# Shaping a minibinder for an MPN domain protein

How can a small protein cover exposed hydrophobic side chains when charged ones stand right beside them? This site on an MPN domain-containing protein from Chloroflexota mixes leucine, proline and tyrosine with several arginines. Burying nonpolar surface is generally favorable, while burying an unpaired charge is costly.

Target sequence: MTLILPAKAVAAIVAHAEATYPDECVGLLVGTLNGEQKTVLQVVTLENRWSGQVQLAPTDDPTSRRDRFYLDPRDYLRAERAARAAGYEIIGCYHSHPDADPIPSERDRIGAQAIGGSGFSFVIQAIRNGVAAELTSWLLVNEGVRFIAEDVQIAPVE

Starting binder: SLIEEIFGKPERLHEFLNVKPGMSKEEIREKIEEFAKMMEEVVKEFGLDVEDLKKFLKKKLNV

Predicted structure:
Amino acid sequence: MTLILPAKAVAAIVAHAEATYPDECVGLLVGTLNGEQKTVLQVVTLENRWSGQVQLAPTDDPTSRRDRFYLDPRDYLRAERAARAAGYEIIGCYHSHPDADPIPSERDRIGAQAIGGSGFSFVIQAIRNGVAAELTSWLLVNEGVRFIAEDVQIAPVE
Amino acid sequence: SLIEEIFGKPERLHEFLNVKPGMSKEEIREKIEEFAKMMEEVVKEFGLDVEDLKKFLKKKLNV
């Protein structure tokens, strides 16, 4: 399974993540699945509406947005309907890791069990001191037990 | 139906409604009301009636 991420899509993710720093940003990836290739055609930026809706671990600060995000079902449904109308589908999501490595946390794994099925991409954009760093992508496998790294190909504009 | 196309995916339904294993039928009905209130504007944008959404969810969740 490979994620094809156009340079324009990377730029949109980076801009959103940098503008949202030091909070985590969140958004959706809309595109097509053809065989084992997923192609991102649109980046849907969302507002991180986290306010303690779900306690993911007993020791969490339930109101912090620095290391967590909330995918609002209203935003998801609007995006899903718009994607279907265009002949596309939601193929993944992204969020940022402010001042942290782009490696999924246990909070990310728990949250991802609610969102993605087989083949859904979980993209992470690291931001260090307000500036974009590495970008990675992950697949949730073994019925939500663990993430594995997904190959990302950044397609040039031309 | 359009309601079923939008809301009929079981794996997301429990998460969207914040329904946990072991909840009573009355607790699930309260979660349906909370979800319907949150979704009212979006449902109207889709040209749907929030009361039809509630009826669908009660049937789907067997409450």

All structures and outcomes here come from computation, and none has been measured in a laboratory. Each mutant is made from the best design so far, and mutations always refer to the binder.

## The binder's loops and the target helix around Leu77

The starting binder has no reliable modelled pose, so its contacts are unknown. What does Leu2→Phe + Lys20→Gly do?

Prediction: The mutant is superior by the score, and both mutations carry forward. Phe2 rests against target Leu77, while Gly20 makes no lasting contact. The hydrophobic contact may help seat the binder, though neither mutation is tested alone.

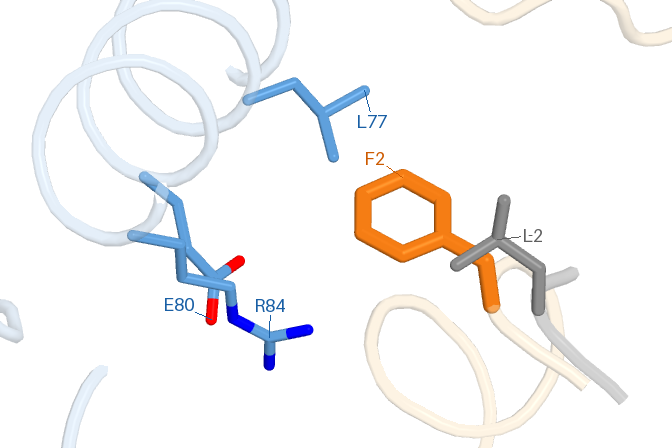
Leu2→Phe near target Leu77, Glu80 and Arg84, with the old binder overlaid on the new pose (old side chain gray, new orange, target residues blue). Here and below, any dashes link polar atoms that lie close in one sampled model; the description keeps to bonds found in a majority of the models.

Binder Met39 lies against target Pro73 and Arg74, and binder Phe46 against target Leu77 and Arg81. How does Met39→Leu + Phe46→His fare?

Prediction: It is expected to be highly damaging and is dropped. No dependable pose remains. Branched leucine may fit less well than flexible methionine, or histidine may be too polar beside target Leu77.

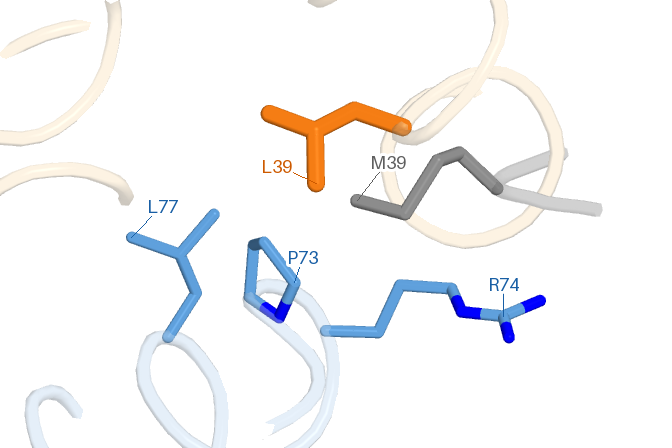
Met39→Leu beside target Pro73, Arg74 and Leu77.

Binder Phe2 touches target Leu77, and binder Glu11 meets target Gln113 and Ala114. What follows from Phe2→Leu + Glu11→Leu?

Prediction: The pair is tolerated, scoring about the same, and is not adopted. In a shifted pose, Leu2 touches target Arg84, while Leu11 meets target Phe120 and forms a backbone hydrogen bond with target Gln113. Binder Arg12 loses its bond to target Ile115, so gains and losses may cancel.

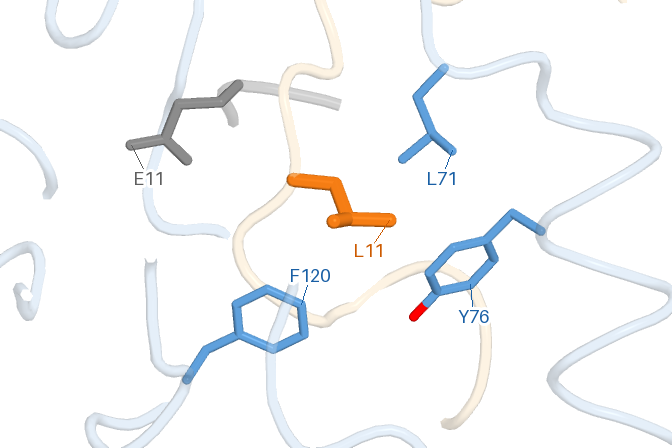
Glu11→Leu near target Leu71, Tyr76 and Phe120, with the old binder overlaid on the new pose.

## The contact faces of the binder's helices

Binder Phe7 covers target Leu77, and binder Phe16 covers target Pro73. What happens with Phe7→Ala + Phe16→Tyr?

Prediction: The mutant is inferior by the score and is set aside. Its placement is uncertain. Alanine removes a hydrophobic ring and tyrosine adds a hydroxyl that needs a partner, so either could be responsible.

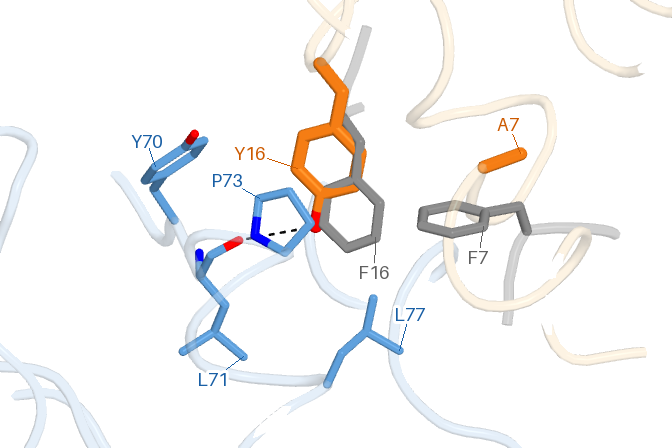
Phe7→Ala + Phe16→Tyr with target Tyr70, Leu71, Pro73 and Leu77.

Binder Phe16 and Met38 share target Pro73, Met38 also reaches target Arg74, and binder Leu17 has no regular partner. What about Phe16→Tyr + Leu17→Gln + Met38→Ile?

Prediction: This combination is damaging and is not kept. With no trustworthy pose, disturbed packing around target Pro73 is only a guess.

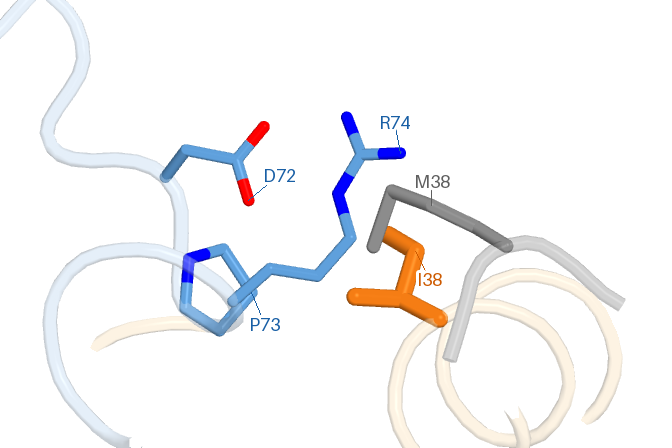
Met38→Ile overlaid on the earlier pose, near target Asp72, Pro73 and Arg74.

Binder Glu11 touches target Gln113 and Ala114, while binder Met39 and Val42 together cover target Pro73, Arg74, Leu77 and Arg78. How does Glu11→Ser + Met39→Ile + Val42→Tyr compare?

Prediction: By the score it is inferior, and it is discarded. The binder finds no clear position, perhaps because tyrosine is too bulky for valine's place.

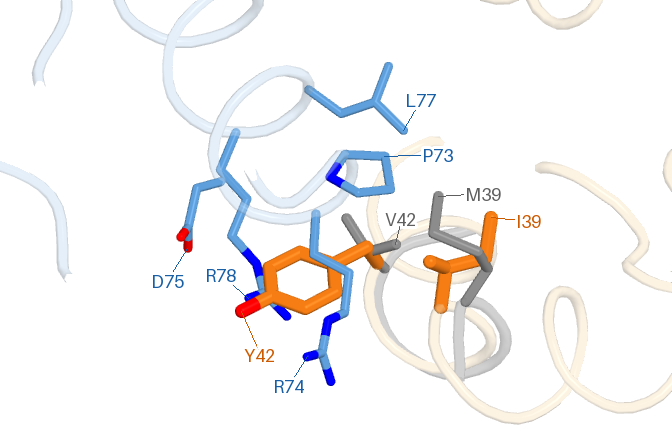
Met39→Ile + Val42→Tyr overlaid on the earlier pose, near target Pro73, Arg74, Leu77 and Arg78.

Binder Glu5 forms a salt bridge with target Arg84, and binder Phe16 touches target Pro73. What does Glu5→Lys + Phe16→Ser bring?

Prediction: It is severely damaging and goes no further. No reliable pose emerges. Lysine may repel the arginine, and serine gives up a large nonpolar surface.

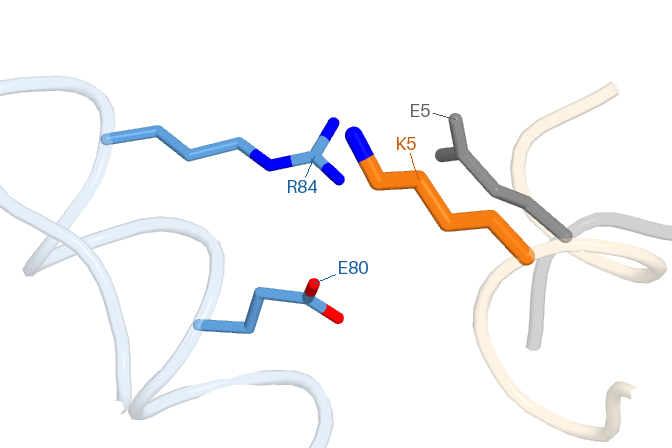
Glu5→Lys overlaid on the earlier pose, near target Glu80 and Arg84.

Binder Phe16 and Met39 both meet target Pro73, with Met39 also against target Arg74. What is the effect of Phe16→Trp + Met39→Arg?

Prediction: The mutant is far inferior by the score and is rejected. Its pose is unresolved. Tryptophan may crowd the interface, or the added positive charge may repel target Arg74.

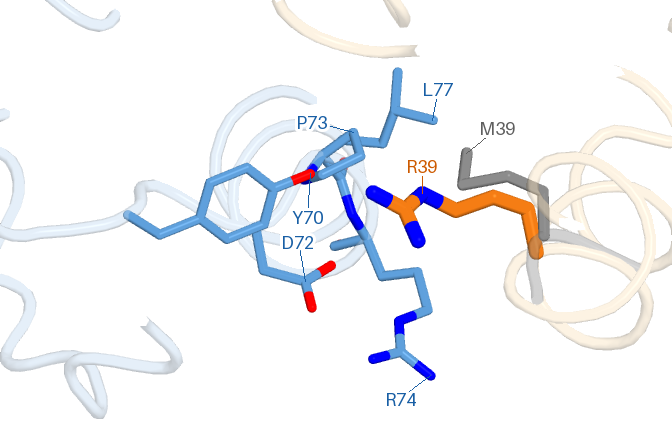
Met39→Arg overlaid on the earlier pose, near target Pro73, Arg74 and Leu77.

Binder Glu11 contacts target Gln113 and Ala114. Binder Glu45 pairs with target Arg78 and hydrogen-bonds through its backbone to target Arg81. How does Glu11→Val + Glu45→Phe do?

Prediction: It is strongly damaging and is left behind. The binder cannot be placed reliably. Since an earlier mutant tolerates leucine at position 11, the lost salt bridge is the likelier cause.

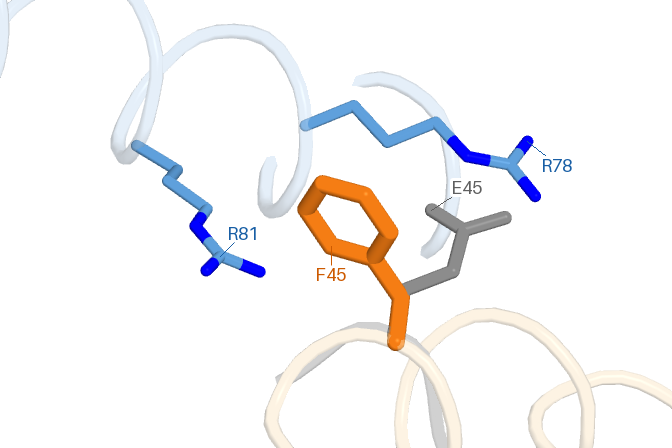
Glu45→Phe overlaid on the earlier pose, near target Arg78 and Arg81.

## Target Arg81 and the loops across the site

Binder Leu17 lacks a steady partner, and binder Phe46 lies on target Leu77 and Arg81. What comes of Leu17→Gln + Phe46→Leu?

Prediction: The pair is advantageous and gives the new best design so far. Leu46 keeps both partners and adds a backbone hydrogen bond to target Arg81, while Gln17 grazes target Val54 and Ile110. The pose shifts, bringing binder His14 and Glu15 to target Tyr70, which may account for the gain.

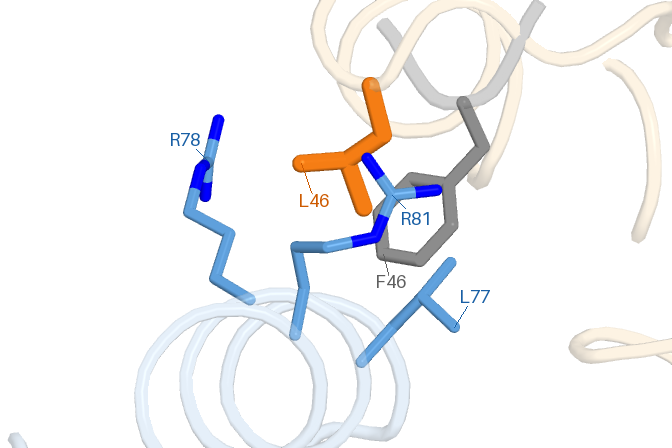
Phe46→Leu among target Leu77, Arg78 and Arg81.

Binder Phe2 now touches target Leu77, Glu80, Arg81 and Arg84, and binder Leu46 meets target Leu77 and Arg81. What does Phe2→Asp + Leu46→Val do?

Prediction: The mutant is far superior by the score, and both mutations are kept. Asp2 forms salt bridges with target Arg81 and Arg84, and Val46 retains the packing but loses the hydrogen bond. As the binder moves, its Pro10 reaches target Ala114 and Ile115. Charge pairing plausibly contributes, though its share is not isolated.

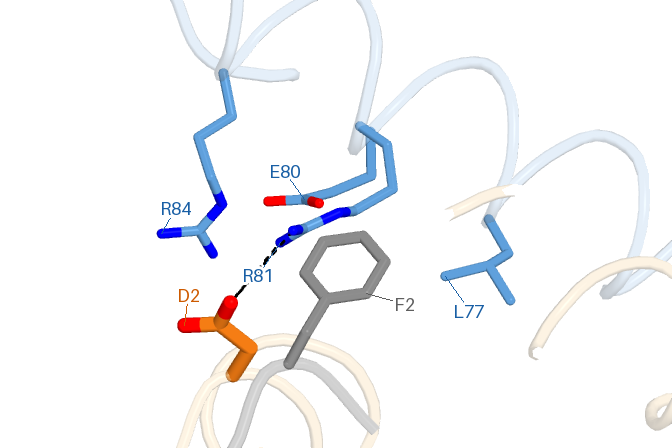
Phe2→Asp with target Leu77, Glu80, Arg81 and Arg84.

Binder Phe16 now has no stable contact, binder Met38 touches target Arg74, and binder Val46 touches target Leu77 and Arg81. How does Phe16→Tyr + Met38→Ile + Val46→Leu fare?

Prediction: It is very damaging and is not retained. No convincing pose is available to show why such conservative changes cost so much.

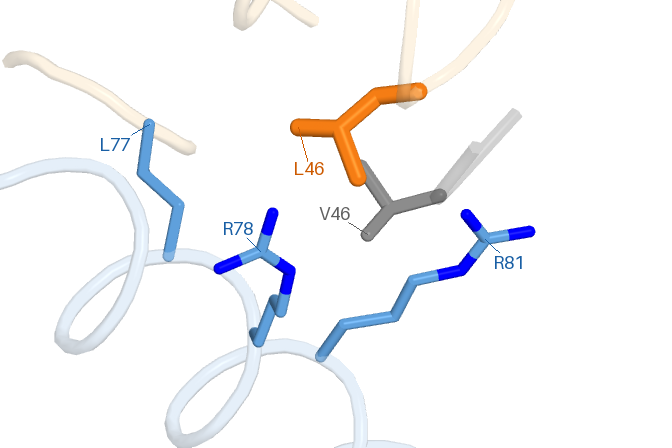
Val46→Leu beside target Leu77, Arg78 and Arg81.

With binder Phe16 again unengaged and binder Met38 on target Arg74, what about just Phe16→Tyr + Met38→Ile?

Prediction: This too is far inferior by the score and is dropped. The pose is again uncertain, so the loss does not require Val46→Leu. The pair may disturb the binder's own packing.

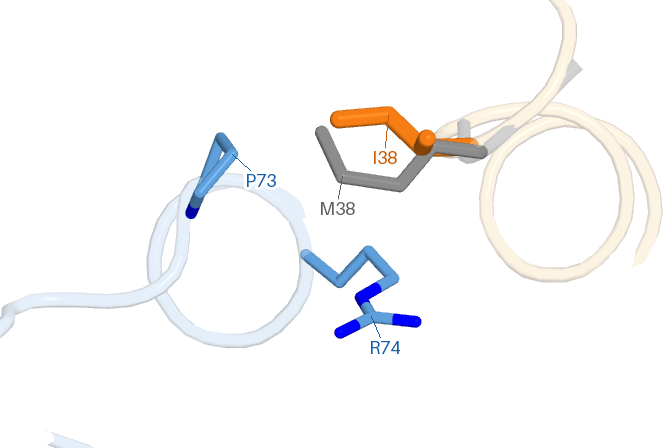
Met38→Ile beside target Pro73 and Arg74.

Binder Gln17 hydrogen-bonds to the backbone of target Gln55, and binder Val46 rests on target Leu77 and Arg81. What follows from Gln17→Leu + Val46→Leu?

Prediction: The pair is highly damaging and is discarded. Leu46 keeps its partners and regains its backbone bond, but Leu17 holds no contact in the shifted pose. Losing glutamine's hydrogen-bonding amide is a plausible cause.

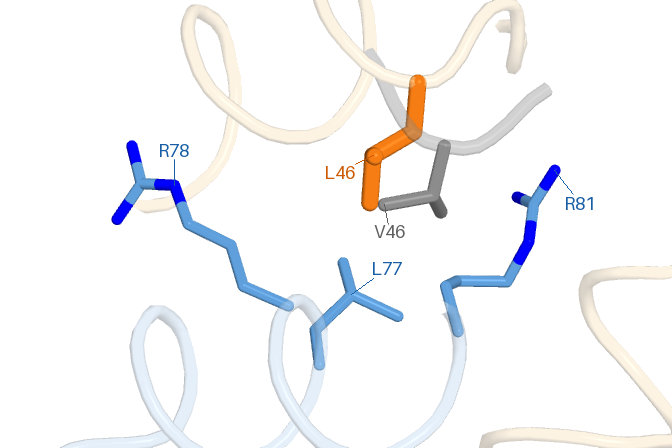
Val46→Leu with target Leu77, Arg78 and Arg81.

## The binder's first helix, between target Pro73 and Ile115

Binder Pro10 sits on target Ala114 and Ile115, and binder Gln17 bonds to target Gln55. What happens with Pro10→Tyr + Gln17→Trp?

Prediction: Far inferior by the score, the mutant is set aside. Tyr10 meets target Tyr76, Trp17 finds no steady partner, and binder Glu11 loses its backbone bond to target Gln113. The large rings may push the helix out of place.

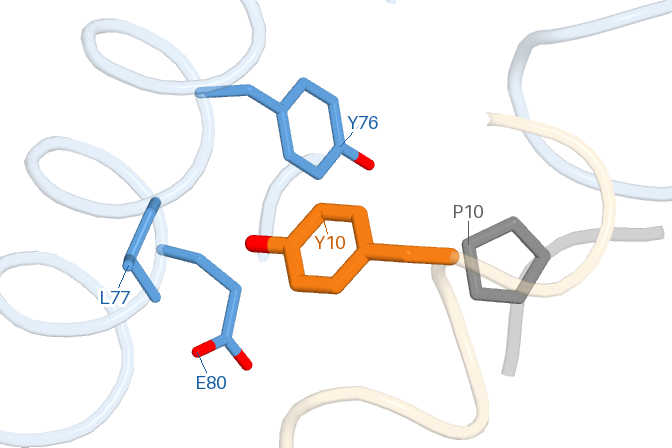
Pro10→Tyr near target Tyr76, Leu77 and Glu80, with the old binder overlaid on the new pose.

Binder Asp2 bridges target Arg81 and Arg84, while binder Arg12 bonds backbone to backbone with target Gln113 and Ala114. How does Asp2→Glu + Arg12→Met compare?

Prediction: It is damaging and is not adopted. Glu2 pairs only with target Arg81, and Met12 lies on target Tyr76 and Leu77. The new packing apparently fails to repay the lost polar contacts.

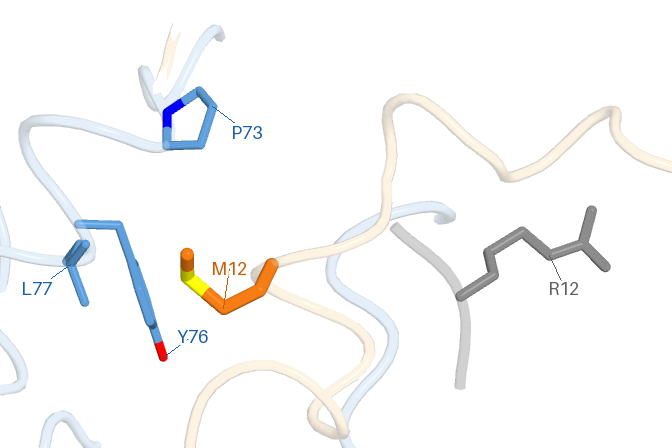
Arg12→Met near target Pro73, Tyr76 and Leu77, with the old binder overlaid on the new pose.

Binder Arg12 holds those same backbone bonds, binder Glu15 bonds to target Tyr70, and binder Val43 brushes target Leu77. What does Arg12→Lys + Glu15→Met + Val43→Ile bring?

Prediction: The trio is severely damaging and is rejected. Lys12 only skims target Ile115, Met15 meets target Pro73 and Tyr76, and Ile43 presses on target Leu77. The pose shifts and binder Asp2 loses target Arg84, again suggesting a poor trade of polar contacts for packing.

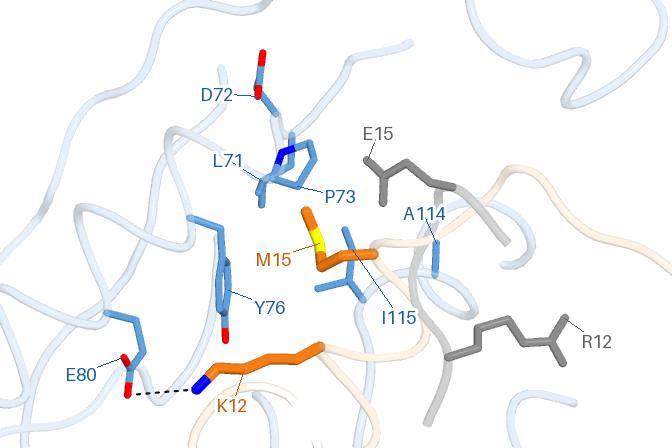
Arg12→Lys + Glu15→Met near target Pro73, Tyr76, Ala114 and Ile115, with the old binder overlaid on the new pose.

Binder His14 touches target Val54, Gly111 and Ala114, bonding to the glycine's backbone. Binder Met38 meets target Arg74, and binder Val46 meets target Leu77 and Arg81. What about His14→Phe + Met38→Ile + Val46→Leu?

Prediction: The combination is advantageous and carries forward. Phe14 covers target Pro73, Ile38 grazes target Pro73 and Arg74, and Leu46 spans target Leu77, Arg78 and Arg81. In the new pose, binder Lys9 gains target Tyr76 and Ile115, while binder Asp2 loses its salt bridges. Aromatic rings pack well on proline, which may help, but Phe14 is never tested alone.

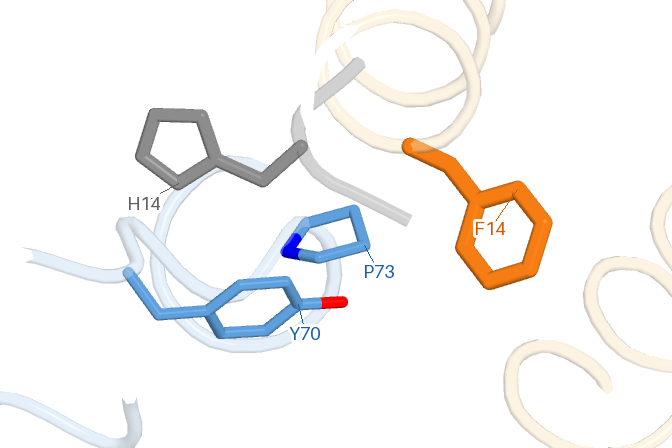
His14→Phe near target Tyr70 and Pro73, with the old binder overlaid on the new pose.

Neither binder Glu15 nor binder Asn62 now contacts the target consistently. What is the effect of Glu15→Ile + Asn62→Gly?

Prediction: The mutant is far inferior by the score and is not kept. Neither new residue engages the target, yet binder Phe16 loses target Arg107, Ile110 and Gly111. Contacts at the mutated positions do not explain this, so the effect may be indirect.

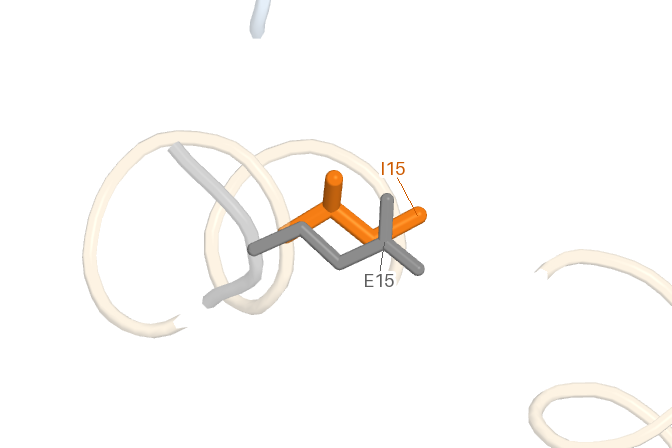
Glu15→Ile, with no target residue close enough to be drawn.

## The interface as a whole

The overall best design, far superior to the start by the score and with a confidently predicted interface, carries Leu2→Asp + His14→Phe + Leu17→Gln + Lys20→Gly + Met38→Ile + Phe46→Leu.

Final binder: SDIEEIFGKPERLFEFQNVGPGMSKEEIREKIEEFAKIMEEVVKELGLDVEDLKKFLKKKLNV

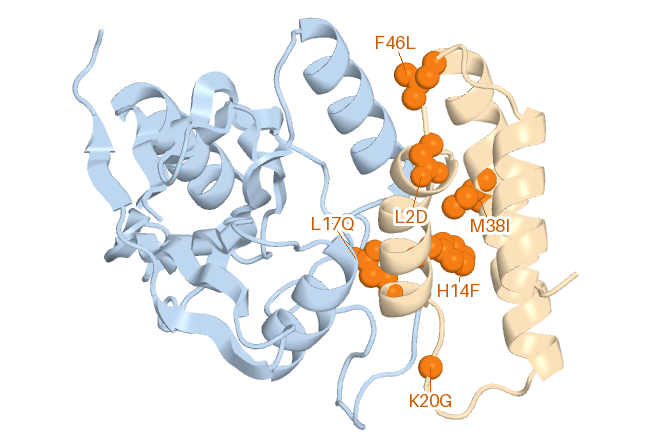
The final complex, with the target pale blue, the binder pale orange and side chains that differ from the start as orange spheres.

The predictions favor a nonpolar center. Binder Phe14, Phe35 and Met39 cover target Pro73, binder Leu46 and Leu48 cover target Leu77, binder Leu13 meets target Tyr76, and binder Phe16 reaches target Ile110.

Around this center they favor acids facing arginines, with binder Glu5 at target Arg84 and binder Glu45 at target Arg78. Hydrogen bonds complete the rim: the amides Gln17 and Asn18 of the binder engage target Leu71 and Tyr70, while binder Lys9 and Arg12 reach the target backbone at Ile115 and Ala114.

The predictions argue against placing positive charge beside the target's arginines, crowding binder positions 10 and 42, or replacing binder Phe16, Gln17 or Met39. Each of these cautions rests on combined mutations, and even positions without a steady contact may matter to the modelled fit.